The target was a heavy-metal-associated domain-containing protein from Bacteroidota.

Target sequence: MRSVKKSATMAIAIVTFLAFTAFTNYKTETVKIQTSAVCGSCESTLKTALSKVDGIKSVSLNVDNAVLTVKYDSKQADTDKIRKAISLAGYDADDVKADPTAYENLHSCCKKDAVH

Starting antibody Fv, numbered sequentially along each chain: VH: EVQLQESGPSLVKPSQTLSLTCSVTGDSISFYRWSWIRKFPGNKLEYMGYISQDGRTNYHPSLKSRISITRDTSKNQYYLQLNSVTTEDTATYYCASPIIGVWGAGTTVTVSS VL: DIVLTQSPATLSVTPGDSVSLSCRASQSIEAYLHWYQQKSHESPRLLIKYAKHLHSGIPSRFSGSGSGTDFTLSINSVETEDFGMYFCQQNENGIWTFGGGTKLEIK

Predicted complex (target, then binder):
């Protein structure tokens, strides 16, 4: 009787621990993508475009170095999806070139050849 | 905030493997794409390759048969391995993300008998 | 490989002079050209991105121009802190290459 109860209690604790560690191992990921963004209005454009992508939690542009910080749910998005979304917004994302049509539709101050 | 520091041997013999470490502080290595670049005597710079945020690599074709770039996210470090070195591999080696303007101080490696 | 040819190899100038440094690409690289400064015993410092965009914290006496194959870095009124090496770099095709450099030195 006592041996069976001890074994059942240990088995229940092990299952609960495994389920708990599975939930606690799931978290938001962060990636920092080099972009061709050159002005402050680029952040608004990028935020709007990436807000439409499932799994994106937050988007922040550092205008000084053109680095876009993206927090995302790793089950819904990944770095390839994020780079593609940046490209479709009209900006280069690491080695992924901007979509040509989206780039041409950017405000002139946001294009690569803009003078600041 | 983000800072890079190269470390490794200053002298390597021909035909050996050159191994360098870049230690990153100020942010997680997994957030960024990281590169190795070297400067030869005579002031020529060569881009060697990178490791991306998800751990995939891209190498300059001239080095592809000899180069390996890896990382250890628990140590916040990434590494260069260059096999079968010759005296022509004598250079100052930098870890960097050049377009965002972050560079290490560089480490000079001499390949000599 | 895309070859970047910088000229001249050396410029000797007096502080206060204005100078232009040339970078020519072996094929069109659109605006995918970047300029770096490297002083003795220092790591390279980014000056200009995408041919024309001044990097944050770089003095306004630096400027860049060009597209396609011909690019220029200009320094209006050279200061003593500007002496050193200048490199162009391209990343148009994912295989990054650097120019051979121009040394800016005091006359």
């Amino acid at each position: 009787m006592r041996s069976v109860k001890k074994s059942a209690t240990m088995a229940i604790a092990i299952v609960t621990f495994l389920a708990f560690t599975a939930f606690t191992n799931y978290k938001t990921e962060t990636v920092k993508i080099q972009t061709s963004a050159v002005c402050g209005s680029c952040e608004s454009t990028l935020k709007t475009a990436l807000s439409k992508v499932d799994g994106i939690k937050s988007v922040s542009l550092n205008v000084d170095n053109a680095v876009l910080t993206v927090k995302y749910d790793s089950k819904q998005a990944d770095t390839d999806k994020i780079r593609k979304a940046i490209s479709l917004a009209g900006y280069d994302a690491d080695d992924v070139k901007a979509d040509p049509t989206a780039y041409e539709n950017l405000h002139s101050c946001c294009k690569k050849d803009a003078v600041h | 905030e983000v800072q890079l520091q190269e470390s490794g041997p200053s002298l390597v013999k021909p035909s050996q493997t050159l191994s360098l470490t870049c230690s990153v502080t100020g942010d997680s290595i997994s957030f960024y794409r990281w590169s190795w670049i070297r400067k030869f005597p005579g002031n020529k710079l060569e881009y060697m390759g990178y490791i991306s945020q998800d751990g995939r690599t891209n190498y300059h074709p001239s080095l592809k048969s000899r180069i390996s770039i890896t990382r250890d996210t628990s140590k916040n470090q990434y590494y260069l391995q260059l096999n079968s070195v010759t005296t022509e591999d004598t250079a100052t080696y930098y870890c960097a993300s050049p377009i965002i303007g972050v560079w290490g101080a560089g480490t000079t490696v001499t390949v000599s008998s | 490989d895309i070859v970047l040819t910088q000229s001249p190899a050396t410029l000797s100038v007096t502080p206060g002079d204005s100078v232009s440094l040339s970078c020519r690409a072996s094929q069109s690289i659109e605006a995918y050209l970047h300029w770096y400064q490297q002083k003795s015993h220092e790591s390279p410092r980014l000056l200009i991105k995408y041919a024309k965009h001044l990097h944050s914290g770089i003095p306004s006496r630096f400027s860049g121009s060009g597209s396609g194959t011909d690019f220029t870095l200009s320094i209006n009124s050279v200061e003593t802190e500007d002496f050193g090496m200048y490199f162009c770099q391209q990343n148009e095709n994912g295989i990054w290459t650097f120019g051979g450099g121009t040394k800016l030195e005091i006359k």

All structures and binding effects described here were computational predictions, not measurements.

## Trial 1: heavy 27

Once heavy p.Asp27Gly was introduced, the Fv became a weaker binder in the prediction. Heavy Asp27, in CDR-H1, had formed a salt bridge with target Lys32, whereas glycine made no lasting contact. Losing this charge pair probably accounted for the decline.

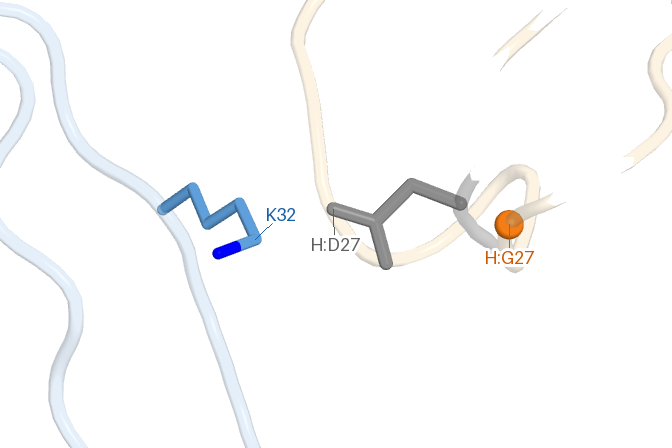
Heavy p.Asp27Gly is shown with target Lys32, with the old side chain gray, the new one orange and target residues blue. These views use one predicted model apiece and draw its polar contacts as dashes; the text counts only contacts that most of the models share.

## Trial 2: heavy 50

The predicted change in binding for heavy p.Tyr50Glu was a decrease. The CDR-H2 tyrosine had hydrogen-bonded to target Asp95, and glutamate put a negative charge beside that carboxylate instead. Repulsion likely outweighed a new hydrogen bond from light Lys49 to the backbone of target Asp64.

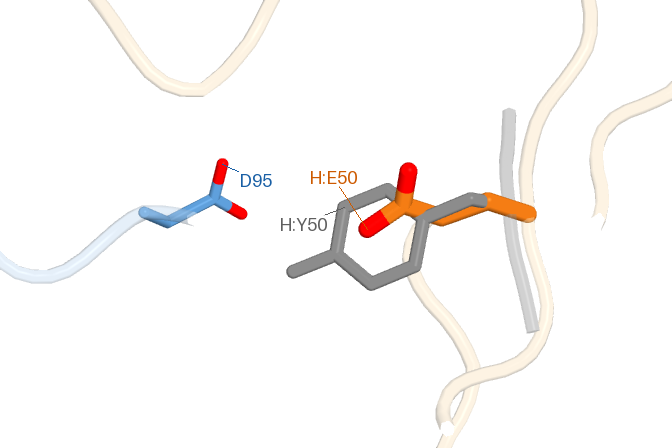
Heavy p.Tyr50Glu is shown with target Asp95.

## Trial 3: heavy 100

Taken alone, heavy p.Ile100Leu was expected to bind about as tightly as the working design and was not kept. The CDR-H3 isoleucine had grazed target Gln34 and Val67, while leucine rested against target Asn65. The isomer apparently traded one modest contact for another.

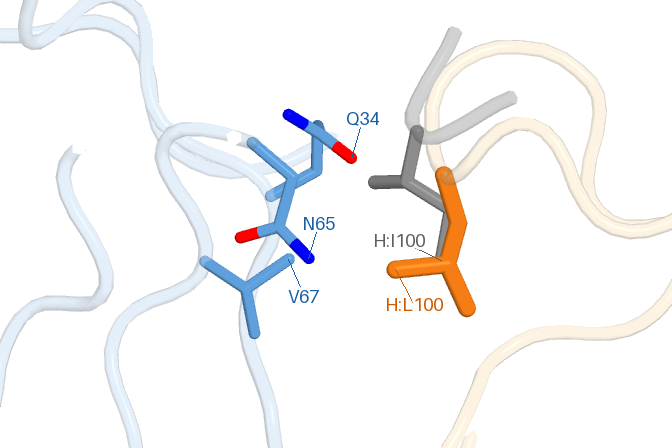
Heavy p.Ile100Leu is shown with target Gln34, Asn65 and Val67.

## Trial 4: heavy 99 and light 94

Following heavy p.Ile99Leu + light p.Gly94Ser, the target was predicted to be bound better, and both edits entered the working design. Heavy residue 99, in CDR-H3, lay against target Gln34 before and after. Light residue 94, in CDR-L3, made no persistent contact in either form. The contacts did not explain the gain, and neither edit could be credited alone.

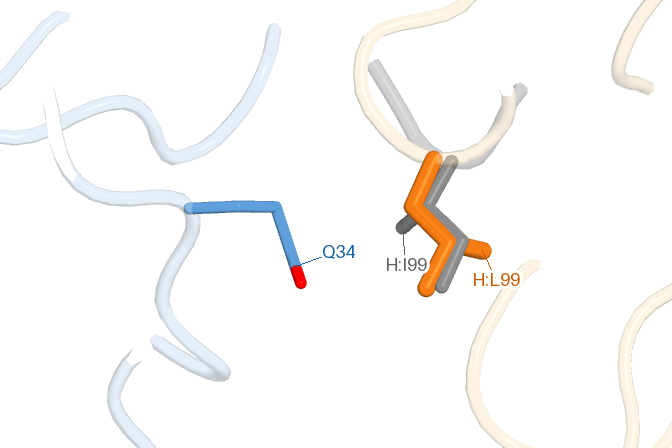
Heavy p.Ile99Leu is shown with target Gln34.

## Trial 5: heavy 30 and light 55

The modelled interface after heavy p.Ser30Arg + light p.His55Gln was plausibly more stable, and both edits were carried forward. In CDR-H1, a glancing contact shifted from target Thr30 to Glu29. In CDR-L2, histidine had packed against target Asn65, whereas glutamine only brushed target Asp64. Arginine suited the acidic Glu29, and later models showed a salt bridge there, but the source of the gain remained unresolved.

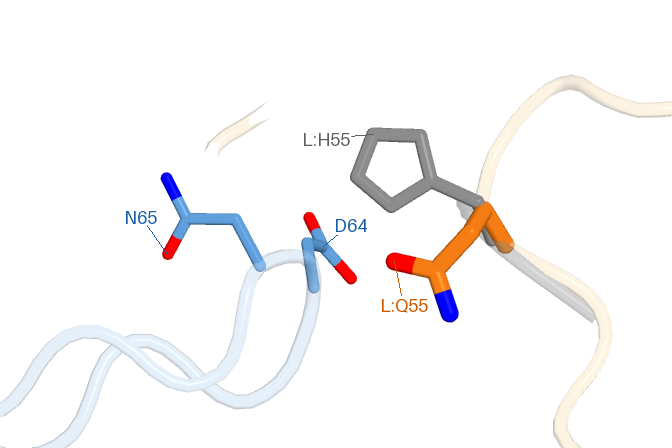
Light p.His55Gln is shown with target Asp64 and Asn65.

## Trial 6: heavy 99

Bearing heavy p.Leu99Lys, the Fv was predicted to bind far less strongly. Lysine still lay against target Gln34, and light His53 gained contact with target Ala114. Lysine found no salt bridge, however, so the cost may have come from confining a charge where a nonpolar side chain had been.

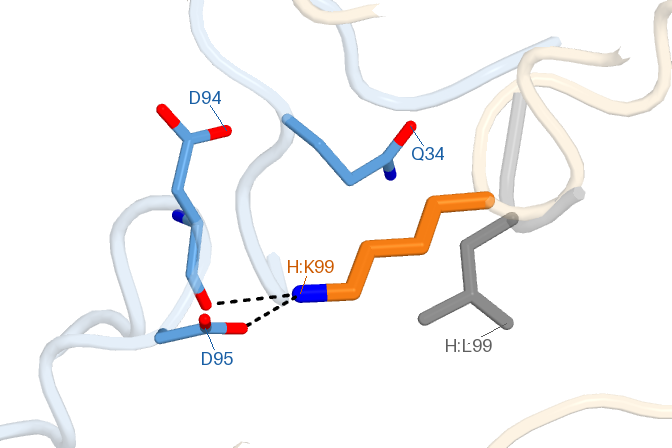
Heavy p.Leu99Lys is shown with target Gln34, Asp94 and Asp95.

## Trial 7: heavy 32 and light 49

With heavy p.Tyr32His + light p.Lys49Asn, the Fv became a much weaker predicted binder. In CDR-H1, histidine kept the tyrosine's packing on target Lys32 but lost its hydrogen bond. In the light framework, asparagine lost the lysine's hydrogen bond to the backbone of target Asn65. Heavy Ile100 also withdrew from target Gln34, and heavy Arg33 from target Arg83. Both replacements may have been too short to reach their partners, although their effects were not separated.

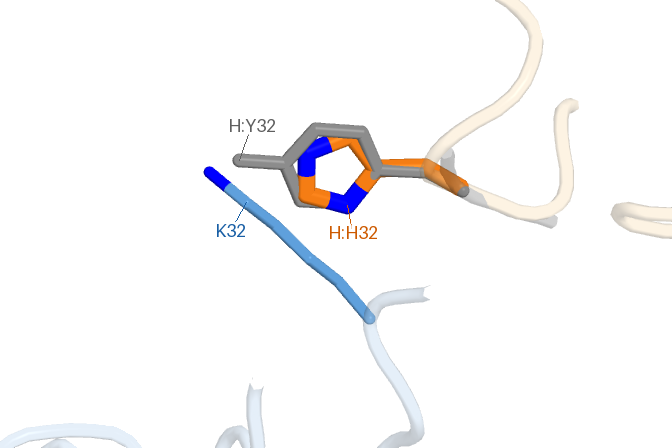
Heavy p.Tyr32His is shown with target Lys32.

## Trial 8: light 56

The computed change in binding for light p.Ser56Val was negligible, and serine was retained. Both side chains sat against target Asp64 from CDR-L2, suggesting that this contact did not need a hydroxyl. Heavy Ile100 lost its packing on target Gln34 without evident cost.

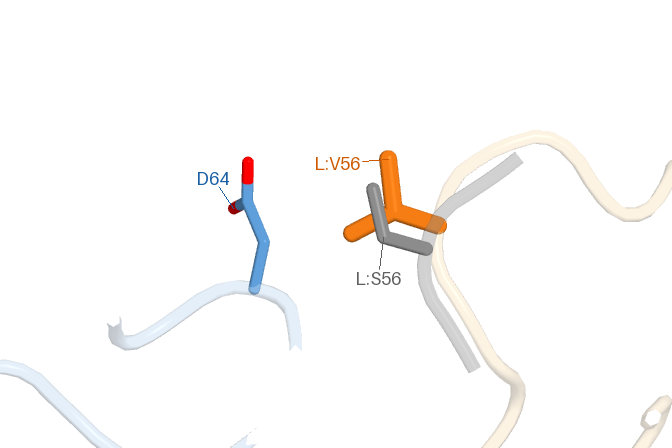
Light p.Ser56Val is shown with target Asp64.

## Trial 9: heavy 100 and light 94

Taken together, heavy p.Ile100Leu + light p.Ser94Pro were expected to leave binding about level with the working design, and neither was adopted. Isoleucine had packed against target Gln34 and Val67. Leucine instead met target Asn65 and hydrogen-bonded through its backbone to Gln34. Light residue 94 again made no sustained contact.

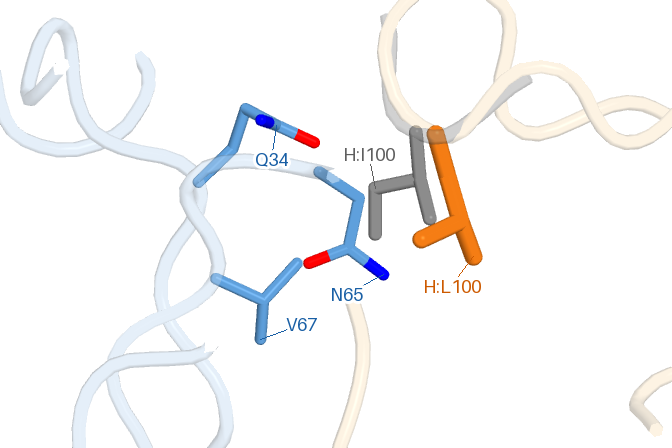
Heavy p.Ile100Leu is shown with target Gln34, Asn65 and Val67.

## Trial 10: heavy 100

Following heavy p.Ile100Gln, the target was predicted to be bound better, and the edit joined the working design. Glutamine kept the isoleucine's contact with target Val67, added target Asn65 and replaced packing on target Gln34 with a backbone hydrogen bond. Leucine had made that bond without a net gain, so the advantage more likely came from spanning both Asn65 and Val67, or from an amide suiting this partly polar patch.

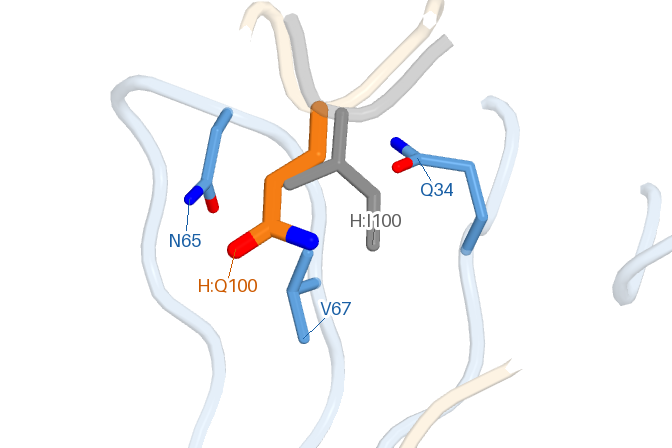
Heavy p.Ile100Gln is shown with target Gln34, Asn65 and Val67.

## Trial 11: heavy 53 and 99

The modelled interface after heavy p.Gln53Trp + p.Leu99Thr was far less stable, and both edits were discarded. Heavy Gln53, in CDR-H2, had packed on target Val31 and hydrogen-bonded to target Arg83, Asp94 and the Lys32 backbone. Tryptophan lay against target Arg83, Asp94 and Asp95 without those bonds, while threonine scarcely reached target Gln34.

CDR-H1 gained some packing but lost its hydrogen bonds to target Lys32 and its salt bridge to target Glu29. Packing seemed a poor substitute for this polar network, though either edit could have been responsible.

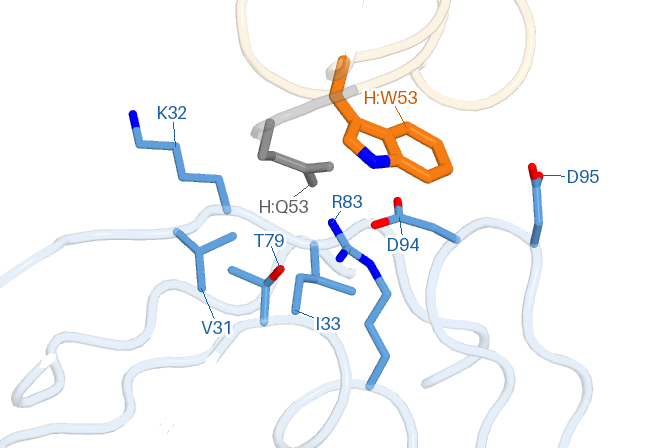
Heavy p.Gln53Trp is shown with target Val31, Lys32, Ile33, Thr79, Arg83, Asp94 and Asp95.

## Trial 12: heavy 31 and 32

Bearing heavy p.Phe31Ile + p.Tyr32Phe, the Fv was predicted to bind less strongly. Isoleucine preserved the packing on target Thr30 and Lys32 and the backbone-to-backbone hydrogen bond with Lys32. The new phenylalanine extended its packing to target Ile33 and Val67 but lost the tyrosine's hydrogen bond to Lys32. Elsewhere, heavy Gln53 gained contact with target Thr79, and light Lys52 left target Asp113. The missing hydroxyl was a plausible cause, as in trial 7, but was not tested alone.

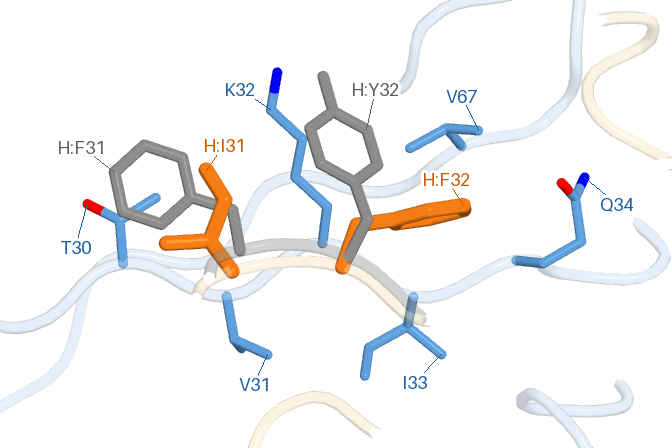
Heavy p.Phe31Ile + p.Tyr32Phe are shown with target Thr30, Val31, Lys32, Ile33, Gln34 and Val67.

## Trial 13: heavy 30

Once heavy p.Arg30Asn was introduced, predicted binding was neither appreciably tighter nor weaker, and arginine stayed. Asparagine gave up the salt bridge with target Glu29 and made no stable contact in its place. That bridge therefore seemed dispensable, casting doubt on it as the source of the gain in trial 5.

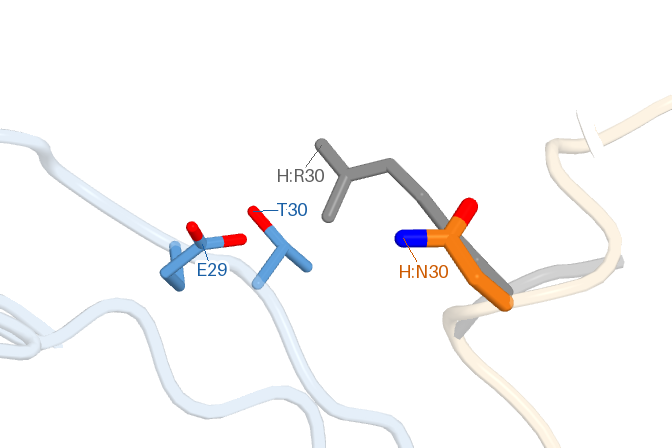
Heavy p.Arg30Asn is shown with target Glu29 and Thr30.

## Trial 14: heavy 33

The predicted change in binding for heavy p.Arg33Lys was minimal, and the edit was not kept. The CDR-H1 arginine had packed on target Asp94 and formed a salt bridge with target Asp95, but lay near the like charge of target Arg83. Lysine kept only the packing, so the lost attraction and relieved repulsion may have cancelled.

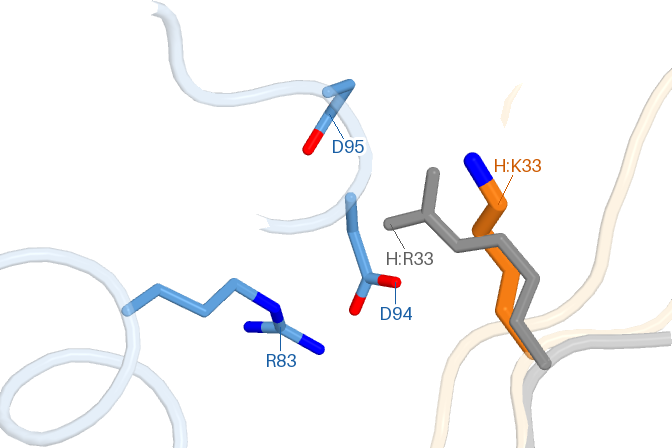
Heavy p.Arg33Lys is shown with target Arg83, Asp94 and Asp95.

## Trial 15: heavy 33 and 99

Taken together, heavy p.Arg33Leu + p.Leu99Thr were expected to bind far less tightly than the working design. Leucine at 33 lay against target Asp94 and Asp95 with no charge to complement them, while threonine maintained contact with target Gln34. CDR-H1 shifted: its backbone bond to target Lys32 passed from heavy Phe31 to heavy Tyr32, whose earlier hydrogen bond was lost, as was the bridge to target Glu29. A similar disturbance in trial 11 cast suspicion on the shared threonine, without isolating it.

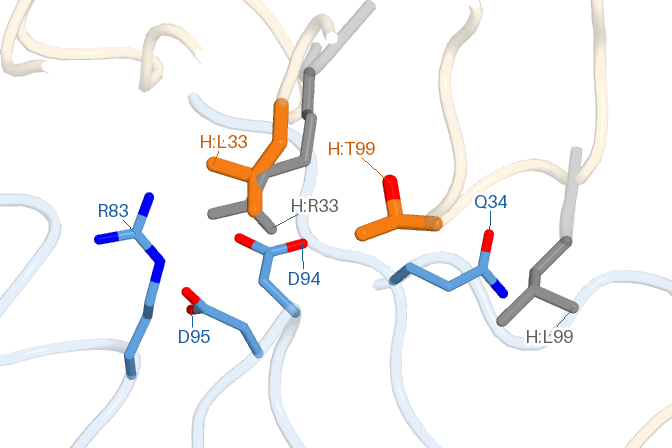
Heavy p.Arg33Leu + p.Leu99Thr are shown with target Gln34, Arg83, Asp94 and Asp95.

## Trial 16: heavy 99 and light 92

Following heavy p.Leu99Met + light p.Glu92Tyr, the target was predicted to be bound about as well as before, and neither edit was adopted. Methionine, also nonpolar, preserved the packing on target Gln34. In CDR-L3, tyrosine kept the backbone hydrogen bond to target Lys97 and exchanged the salt bridge for packing. Both edits appeared tolerated, though opposing effects could not be excluded.

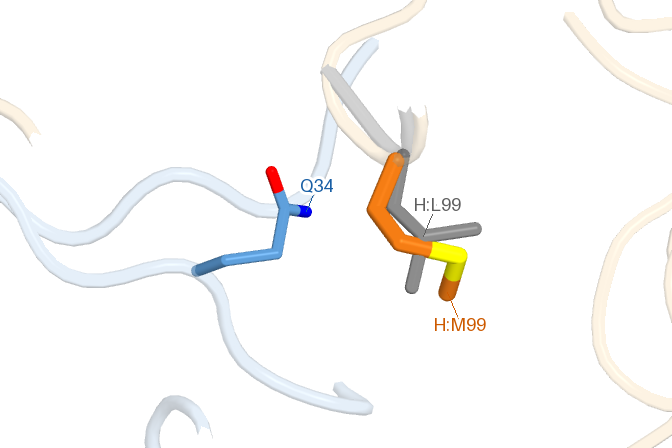
Heavy p.Leu99Met is shown with target Gln34.

## Trial 17: light 50

The modelled interface after light p.Tyr50Glu was much less stable. The CDR-L2 tyrosine had packed against target Ser36 and Lys112. Glutamate kept only Lys112 and brought a negative charge close to target Asp92. Light Tyr32 also lost its packing on Lys112, and heavy Gln100 on target Asn65. Repulsion and removal of the ring probably both contributed.

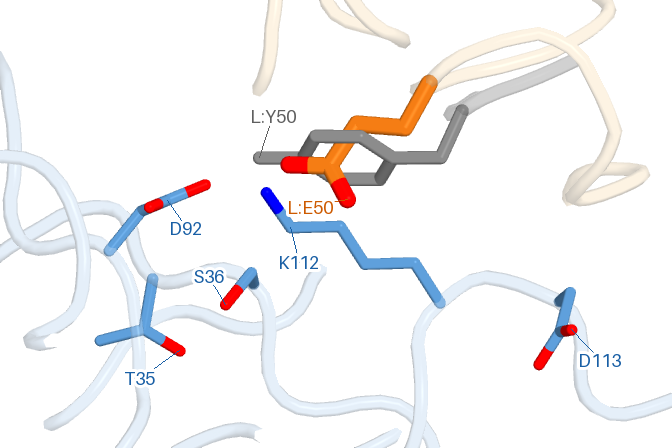
Light p.Tyr50Glu is shown with target Thr35, Ser36, Asp92, Lys112 and Asp113.

## Final design and target preferences

The best design came from trial 10 and carried heavy p.Ser30Arg + p.Ile99Leu + p.Ile100Gln and light p.His55Gln + p.Gly94Ser. It was predicted to bind far better than the starting Fv, with a confidently modelled interface.

Final sequence: VH: EVQLQESGPSLVKPSQTLSLTCSVTGDSIRFYRWSWIRKFPGNKLEYMGYISQDGRTNYHPSLKSRISITRDTSKNQYYLQLNSVTTEDTATYYCASPLQGVWGAGTTVTVSS VL: DIVLTQSPATLSVTPGDSVSLSCRASQSIEAYLHWYQQKSHESPRLLIKYAKHLQSGIPSRFSGSGSGTDFTLSINSVETEDFGMYFCQQNENSIWTFGGGTKLEIK

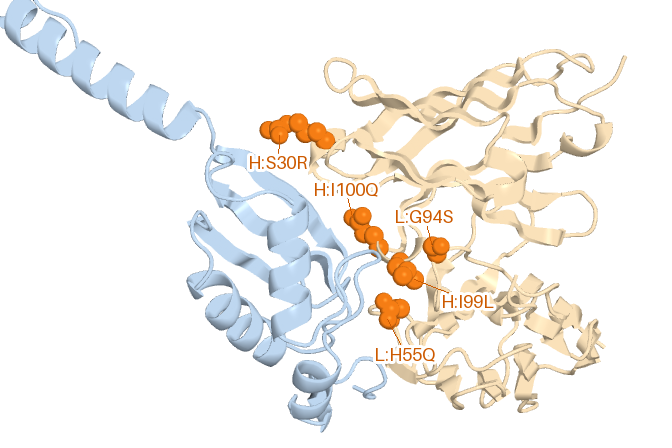
The whole final complex is shown with the target pale blue, the binder pale orange and side chains that differ from the start as orange spheres.

Around target Lys32, the predictions favored an acid at heavy 27 and, less certainly, a hydrogen-bonding tyrosine at heavy 32 and glutamine at heavy 53. The patch formed by target Gln34, Asn65 and Val67 suited a nonpolar leucine or methionine at heavy 99 and glutamine at heavy 100, with light Lys49 reaching the Asn65 backbone. Near target Asp94 and Asp95, tyrosine was preferred to glutamate at heavy 50, and either basic residue served at heavy 33. Target Ser36 and Lys112 were best met by the tyrosine ring at light 50. Heavy 30 and light 56, 92 and 94 appeared more permissive.

The predictions disfavored acids facing target Asp92 or Asp95, lysine and possibly threonine at heavy 99, and combinations that gave up hydrogen bonds around target Lys32.